Side-chain mutations at the interface of a minibinder and a PqqD family protein

The starting design was a 94-residue minibinder that lay along an exposed strand of its target, a PqqD family protein from Candidatus Schekmanbacteria. All structures and outcomes described here were computed, with binding inferred from predicted complexes and never measured.

Target sequence: MLNNESIVEKNPSILCTELDNEAVLLDLETKCYYGLNEVALQIWNLINGTRKINSIAENICKLFEVAPEKALGSVTKLVKEFEDNGLVTVKSSSGNKPE

Starting binder sequence: QSSSSLSPSALARAILVFSALRFLDRYFPEEDEEFDFDGYIGVFKMEEMMEDLPSSLGEEAEEYLDSLSEEEQRRAGQEALDEGVEIYKERRRQ

Predicted structure:
């Protein structure tokens, strides 16, 4: 379950090449292409296996100059779509309080 | 083998580049006359990009790719993807 403290990392099998300010991803395991528009690409590029969702959203908020809650909503939605398509995996998604 | 026979690796690369170009032609339309903060992901299966080709070509390419290590598959796929994008960019420029 994704939340603001979740950390995701890219599936290492995903190939990526950029086209202008958008991208094409290819997953050779599932044999699927993915087209990312500019916003999705910037979110994809911020996923590095250590950034939390809220940190990604903060960066997106500044990059596109949108309201913080709008950025967080869009980032959460897009990262969930990445996860649902197997493009990323969740490393830290516990909603319980850590010790 | 007729007048022109590709090696398995050359065939696999040609098929991968072809499918990438078909994807690019279908899923990168003109967009955003003005900024809209809606990100999206377009998704399409590779086999759908090749459905008008003889199925034996796709099967042969897949068989070759499956014979490679994962590292080799990724390298082959990346090179084909990059080539497809470069061809697509060149065609748009013309």
């Amino acid at each position: 379950m994704l939340n603001n403290e979740s950390i995701v990392e890219k599936n290492p099998s995903i190939l990526c090449t950029e086209l202008d300010n958008e991208a094409v991803l290819l997953d050779l395991e599932t044999k699927c292409y993915y087209g990312l528009n500019e916003v999705a690409l910037q979110i994809w590029n911020l996923i590095n296996g250590t950034r939390k969702i809220n940190s990604i959203a903060e960066n997106i908020c500044k990059l596109f100059e949108v309201a913080p809650e709008k950025a967080l909503g869009s980032v959460t939605k897009l990262v969930k779509e990445f996860e649902d398509n197997g493009l990323v995996t969740v490393k830290s998604s516990s909603g319980n309080k850590p010790e | 083998q007729s007048s022109s026979s590709l090696s398995p690796s050359a065939l696999a690369r040609a098929i991968l580049v072809f499918s990438a170009l078909r994807f690019l032609d279908r899923y990168f339309p003109e967009e955003d006359e003005e900024f809209d903060f809606d990100g999206y992901i377009g998704v399409f299966k590779m086999e759908e990009m090749m459905e008008d080709l003889p199925s034996s070509l796709g099967e042969e390419a897949e068989e070759y790719l499956d014979s490679l290590s994962e590292e080799e598959q990724r390298r082959a796929g990346q090179e084909a993807l990059d080539e497809g994008v470069e061809i697509y960019k060149e065609r748009r420029r013309q």

Binder G42 and F44 paired through their backbones with target G35 and Y33. Helices 1 and 4 of the binder covered the adjoining sheet, around target Y33 and L15 to L19, while a loop placed binder F37 against the target's helices. Each variant was compared with the parent sequence, the best design up to that point, and its mutations were carried forward only if it improved on that parent.

The first variant was F28Y/Q78Y. Binder F28, in a loop, had touched target L19, E22 and V24, and Q78 in helix 4 had hydrogen-bonded to the backbone of target C16. The predicted effect on binding was detrimental. Y28 formed hydrogen bonds to target E22 and the A23 backbone but left V24, while Y78 kept the bond to C16. Binder L81 also lost target V24 and Y33, so the new polar contacts may not have repaid the lost nonpolar ones.

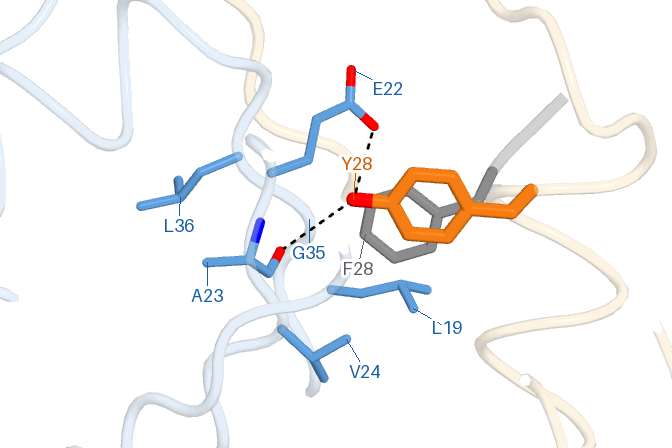
F28Y beside target L19, E22, A23 and V24, with the old side chain in gray, the new one in orange and target residues in blue. The close-ups each come from a single predicted structure, whose polar contacts are dashed; a bond that most other predictions lack is treated as absent in the text.

In I41V/E62K, the mutations replaced a strand isoleucine nestled among target Y34, L36, L78, E81 and F82, and a helix 3 glutamate salt-bridged to target K31. The pair was modelled as destabilizing for binding. The shorter valine no longer reached target L78 or E81, and K62, now sharing the charge of K31, found no lasting partner. Either loss could have been responsible.

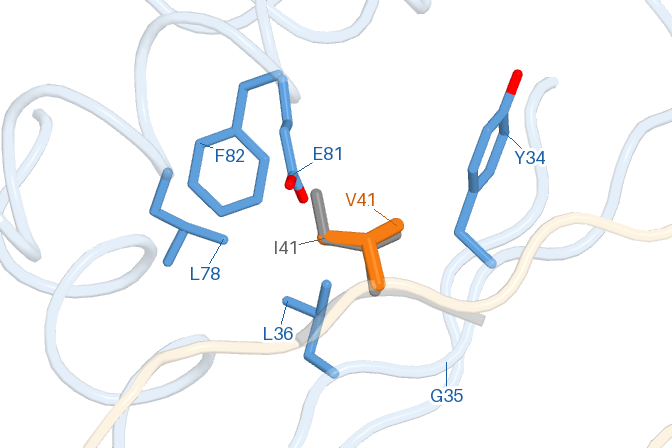
I41V with target Y34, L36, L78, E81 and F82.

F23M/K45Q altered a helix 1 residue lying across target V24 and Y33 to G35, and a strand residue that grazed target K31 and C32. With these mutations, no appreciable change in binding was expected. M23 covered the same residues as the ring had, and Q45 settled against target C32, suggesting that a flexible hydrophobe could serve at position 23. The hydrogen bonds from binder S19 and A20 to target Y33 disappeared without evident penalty.

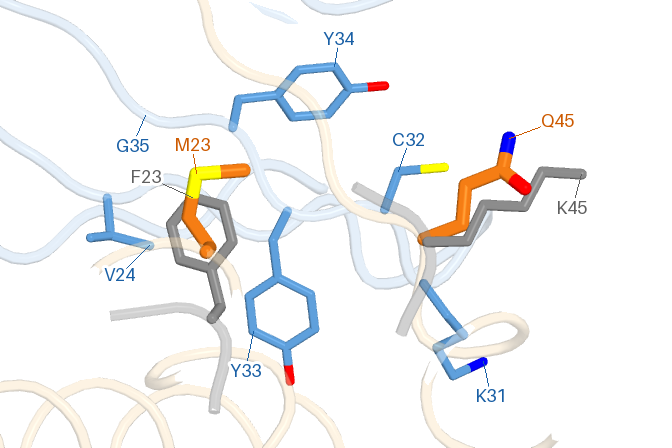
F23M/K45Q with target V24 and K31 to G35.

Y40L/Q78F removed a loop tyrosine that lay against target N37 and was bonded to it through the backbone, along with the glutamine bonded to target C16. The modelled binder engaged the target far less avidly. L40 turned to target Y34 and F82, and binder I41 took up contacts with target G35 and N37, implying a rearranged strand edge. F78 touched target L15 but had no polar group to keep the bond to C16.

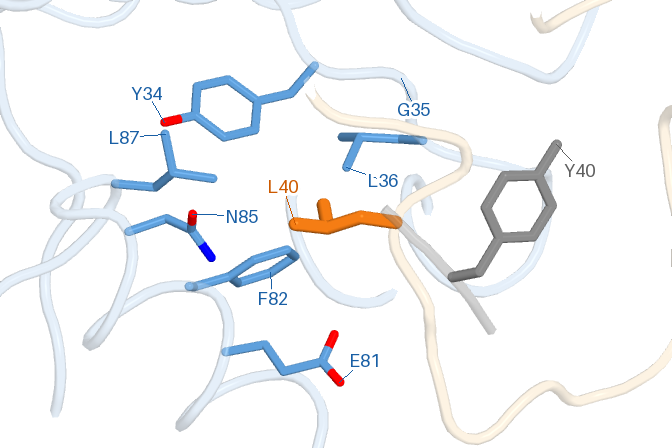
Y40L with target Y34, L36, E81, F82 and N85.

Binding was next evaluated for M46K/R74E. Binder M46 in helix 2 had contacted target L26, K31 and Y33, with a backbone bond to K31, and R74 in helix 4 had rested on target L15. The mutations hurt predicted binding. E74 still reached L15, but K46 only brushed the target, and the salt bridge to K31 passed from binder E62 to D66. A lysine probably suited this largely nonpolar patch poorly, especially beside another lysine.

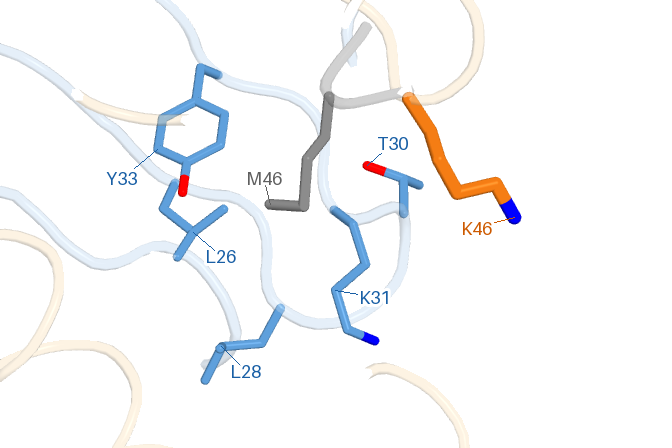
M46K with target L26, K31 and Y33.

S19N/G77S changed a helix 1 serine hydrogen-bonded to target Y33 and a helix 4 glycine in faint contact with target L15 and L28. The computed effect was unfavorable. N19 touched Y33 without bonding to it, binder A20 lost that tyrosine altogether, and S77 remained peripheral. The larger amide may have crowded the approach of helix 1.

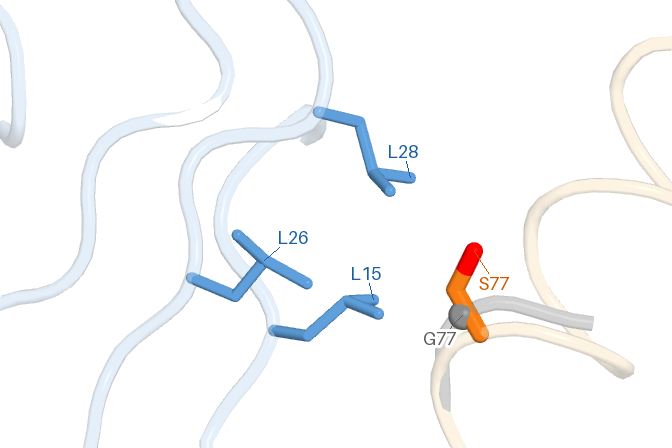
G77S near target L15, L26 and L28.

S19M/V85I replaced the same serine, together with a helix 4 valine resting on target T17 and L19. In the prediction this was strongly destabilizing for binding. I85 kept the valine's contacts, whereas M19 made no hydrogen bond to target Y33, and binder M46 withdrew from target L26 and Y33. Extra bulk at position 19 was again a plausible cause.

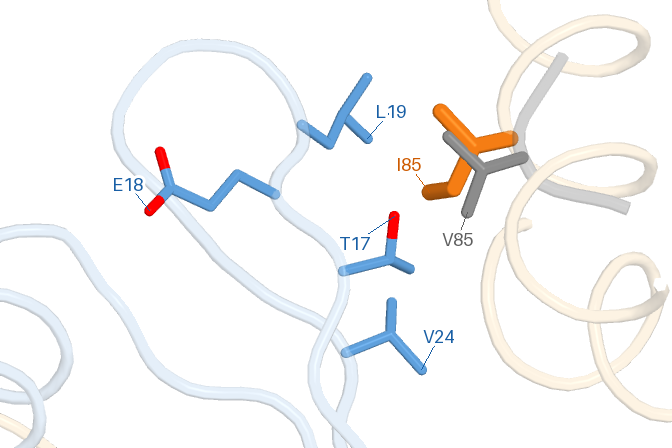
V85I with target T17, L19 and V24.

E31N/F35R involved two loop residues: E31 had no persistent target contact, and F35 lay against target V39 and F64. The expected result was little change in binding. N31 stayed clear of the target and R35 merely skimmed target N37, so the ring at position 35 appeared dispensable despite its hydrophobic partners.

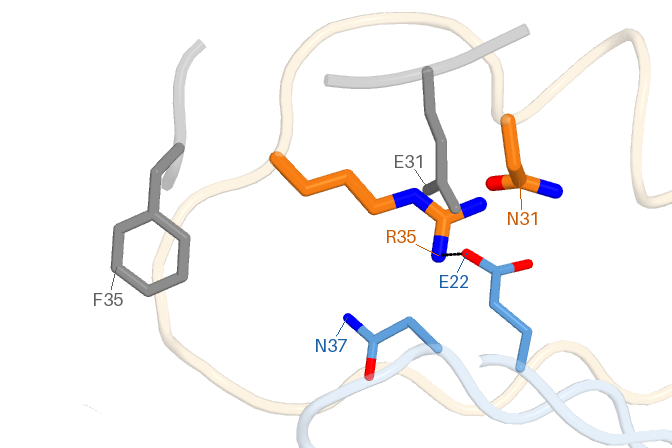
F35R/E31N near target E22 and N37, with the old binder laid onto the new pose.

G39T/L81N exchanged a loop glycine loosely adjoining target N37, V39 and L78, and a helix 4 leucine seated on target L15, T17, V24 and Y33. The variant was predicted to bind less avidly. T39 gained firmer contact with target V39, A40 and L78, but binder Y40 lost its bonds to target N37, and N81 touched only target L26. Both a strained loop and a polar amide on a nonpolar surface may have contributed.

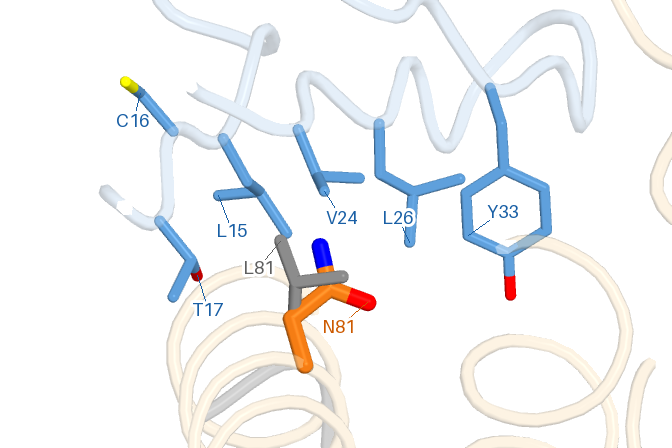
L81N with target L15, T17, V24, L26 and Y33.

In F37L/R74V, the arginine on target L15 was replaced along with the phenylalanine enclosed by target V39, I60, F64, V66, K70, A71 and S74. This hurt binding in the model. V74 retained L15, but L37 reached only target V39 and S74, and binder Y40 again lost its bonds to target N37. Leucine was probably too small to fill the pocket and anchor the loop.

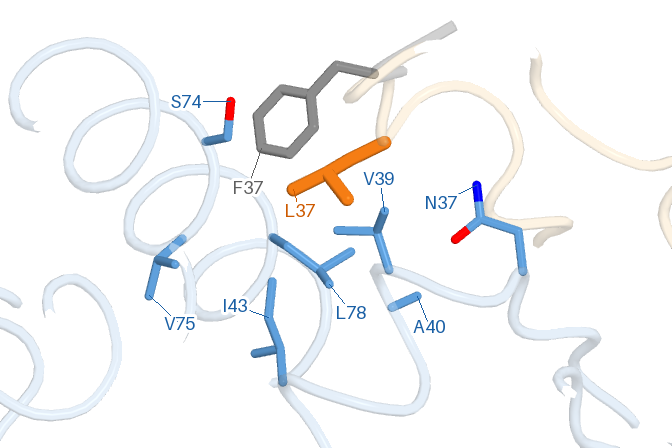
F37L with target V39, A40, S74 and L78, with the old binder laid onto the new pose.

F23I/L81M changed two residues that had both covered target V24 and Y33. The predicted effect was severely detrimental. I23 preserved the ring's contacts, while M81 extended to target L25 and L26 and left Y33, which also lost its bonds to binder S19 and A20. A branched residue in helix 1 or a longer one in helix 4 may have disturbed the fit, although the contacts did not explain so large a drop.

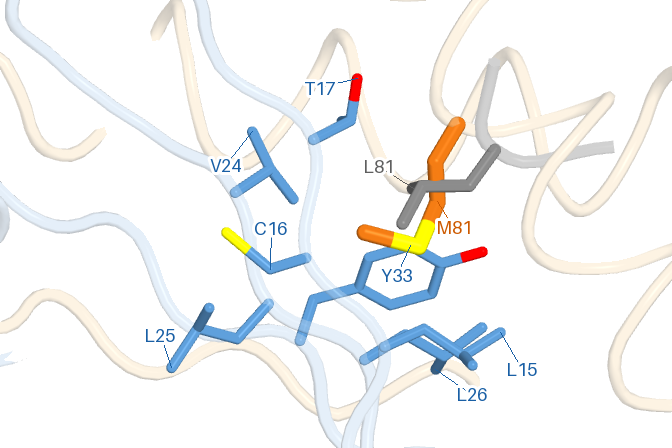
L81M with target L15, T17, V24 to L26 and Y33.

L16I/A20T lay in helix 1, where L16 had only brushed target Y33 and A20 had met it through side-chain contact and a backbone hydrogen bond. The pair was computed to stabilize binding and entered the parent sequence. T20 added a side-chain hydrogen bond to Y33, and I16 gained a backbone one. A small hydroxyl-bearing residue seemed to complement the tyrosine, though neither mutation was tested alone. Binder L81 shifted from target V24 and Y33 toward L26.

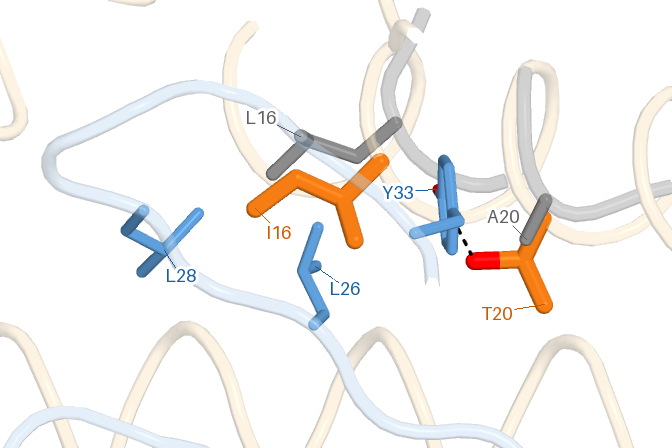
L16I/A20T with target L26, L28 and Y33.

F44M/V85I changed the strand residue paired with target Y33 and the valine on target T17 and L19. Essentially no change in binding was predicted. M44 kept the pairing, which requires only backbone atoms, and I85 held T17 but not L19. This tolerance of V85I pointed to S19M as the earlier liability, although the parent had since changed.

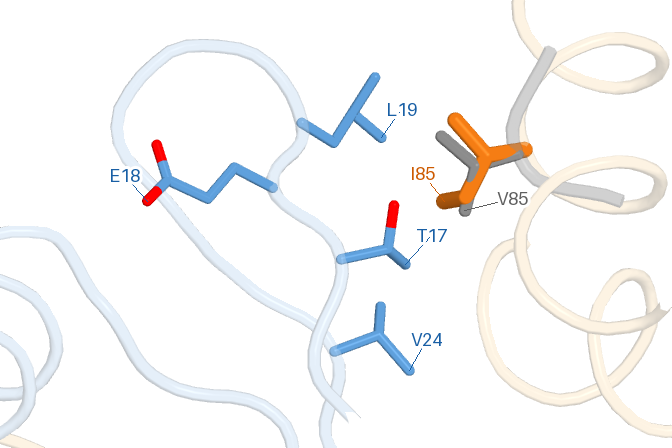
V85I with target T17, E18, L19 and V24.

L81F/R92V replaced the leucine now on target L15, C16, T17 and L26, and a helix 4 arginine salt-bridged to target D20. The modelled variant bound far less avidly. F81 spread onto target V24, L25 and Y33, but V92 lost the target, and binder I16 and V85 lost target Y33 and L19, respectively. The ring may have propped the helices away, compounding the loss of the salt bridge.

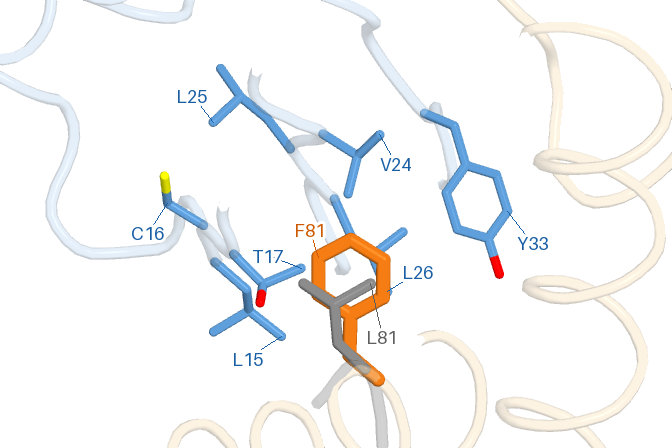
L81F with target L15 to T17, V24 to L26 and Y33.

T20E/F35Q was then evaluated, removing the threonine bonded to target Y33 and the ring on target V39. It hurt predicted binding. E20 touched Y33 without hydrogen bonding, and Q35 scarcely reached target E38. Because position 35 had tolerated arginine, the glutamate was the likelier cause.

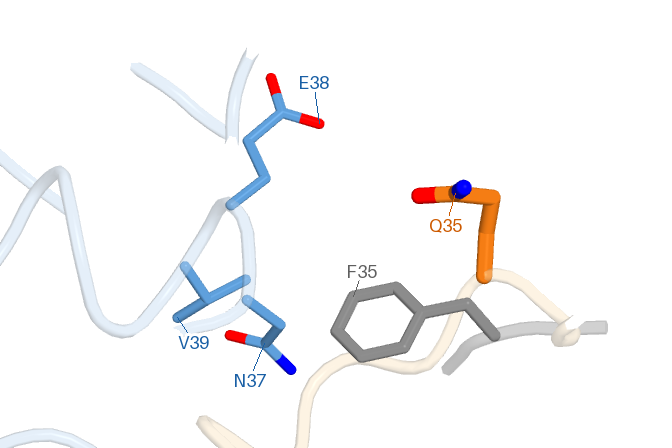
F35Q near target N37, E38 and V39.

A12L/G42S combined a helix 1 position with no steady target contact and the strand glycine paired with target G35. The computed effect was favorable, and both mutations were carried forward. L12 remained off the interface and S42 kept the pairing, while binder F23 and L65 gained contact with target G35 and L28, respectively. Serine may have steadied the strand by being less flexible than glycine, but the contacts offered no clear explanation.

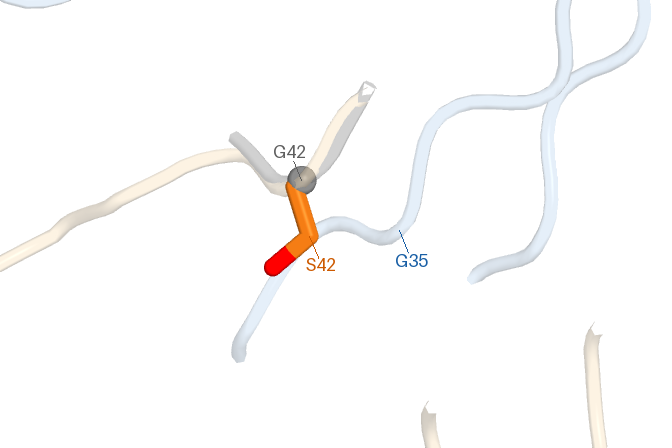
G42S with target G35.

T20E/F28V removed the threonine on target Y33 and the phenylalanine on target L19 and E22. The change was predicted to be strongly destabilizing for binding. Neither new residue held the target, the binder shifted, and its I16 and S19 also lost Y33. Weakening two neighboring anchors at once probably released helix 1.

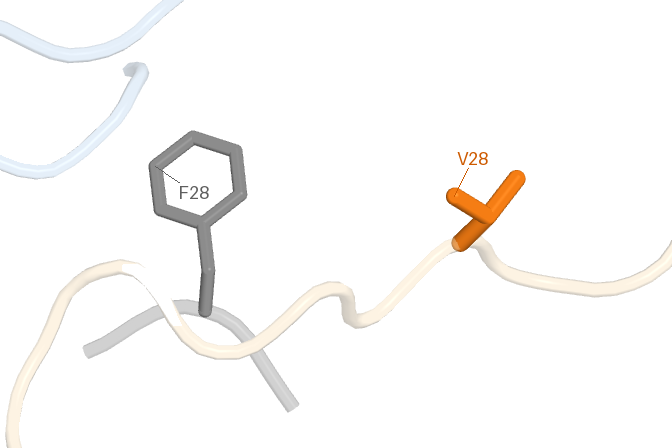
F28V, with the old binder laid onto the new pose and no target residue near enough to be drawn.

The best design overall was A12L/L16I/A20T/G42S, which had a confidently modelled interface and better predicted binding than the start.

Final binder sequence: QSSSSLSPSALLRAIIVFSTLRFLDRYFPEEDEEFDFDGYISVFKMEEMMEDLPSSLGEEAEEYLDSLSEEEQRRAGQEALDEGVEIYKERRRQ

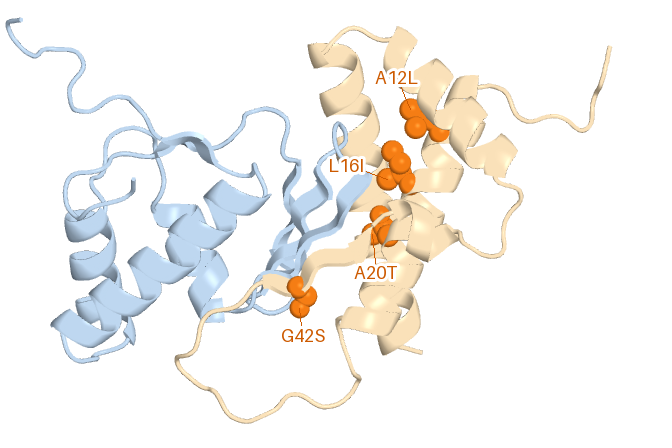
The final complex, with the target in pale blue, the binder in pale orange and the side chains that differ from the start as orange spheres.

The predictions favored a binder that paired its strand with target Y33 and G35 and met the Y33 side chain with small hydroxyl-bearing residues at binder positions 19 and 20. They favored phenylalanine at 37 for the helical pocket and at 28 against target L19, isoleucine at 41, methionine at 46 and leucine at 81. The preferred designs also kept binder Y40 on target N37, Q78 bonded to target C16, and the salt bridges from binder E62 and R92 to target K31 and D20. Binder positions 31, 35, 44 and 45 appeared permissive. Since mutations came in pairs, these preferences remained inferences, but the models argued against larger residues at 19, charge at 20 or 46, smaller side chains at 28, 37 or 41, and polar or bulkier replacements at 81.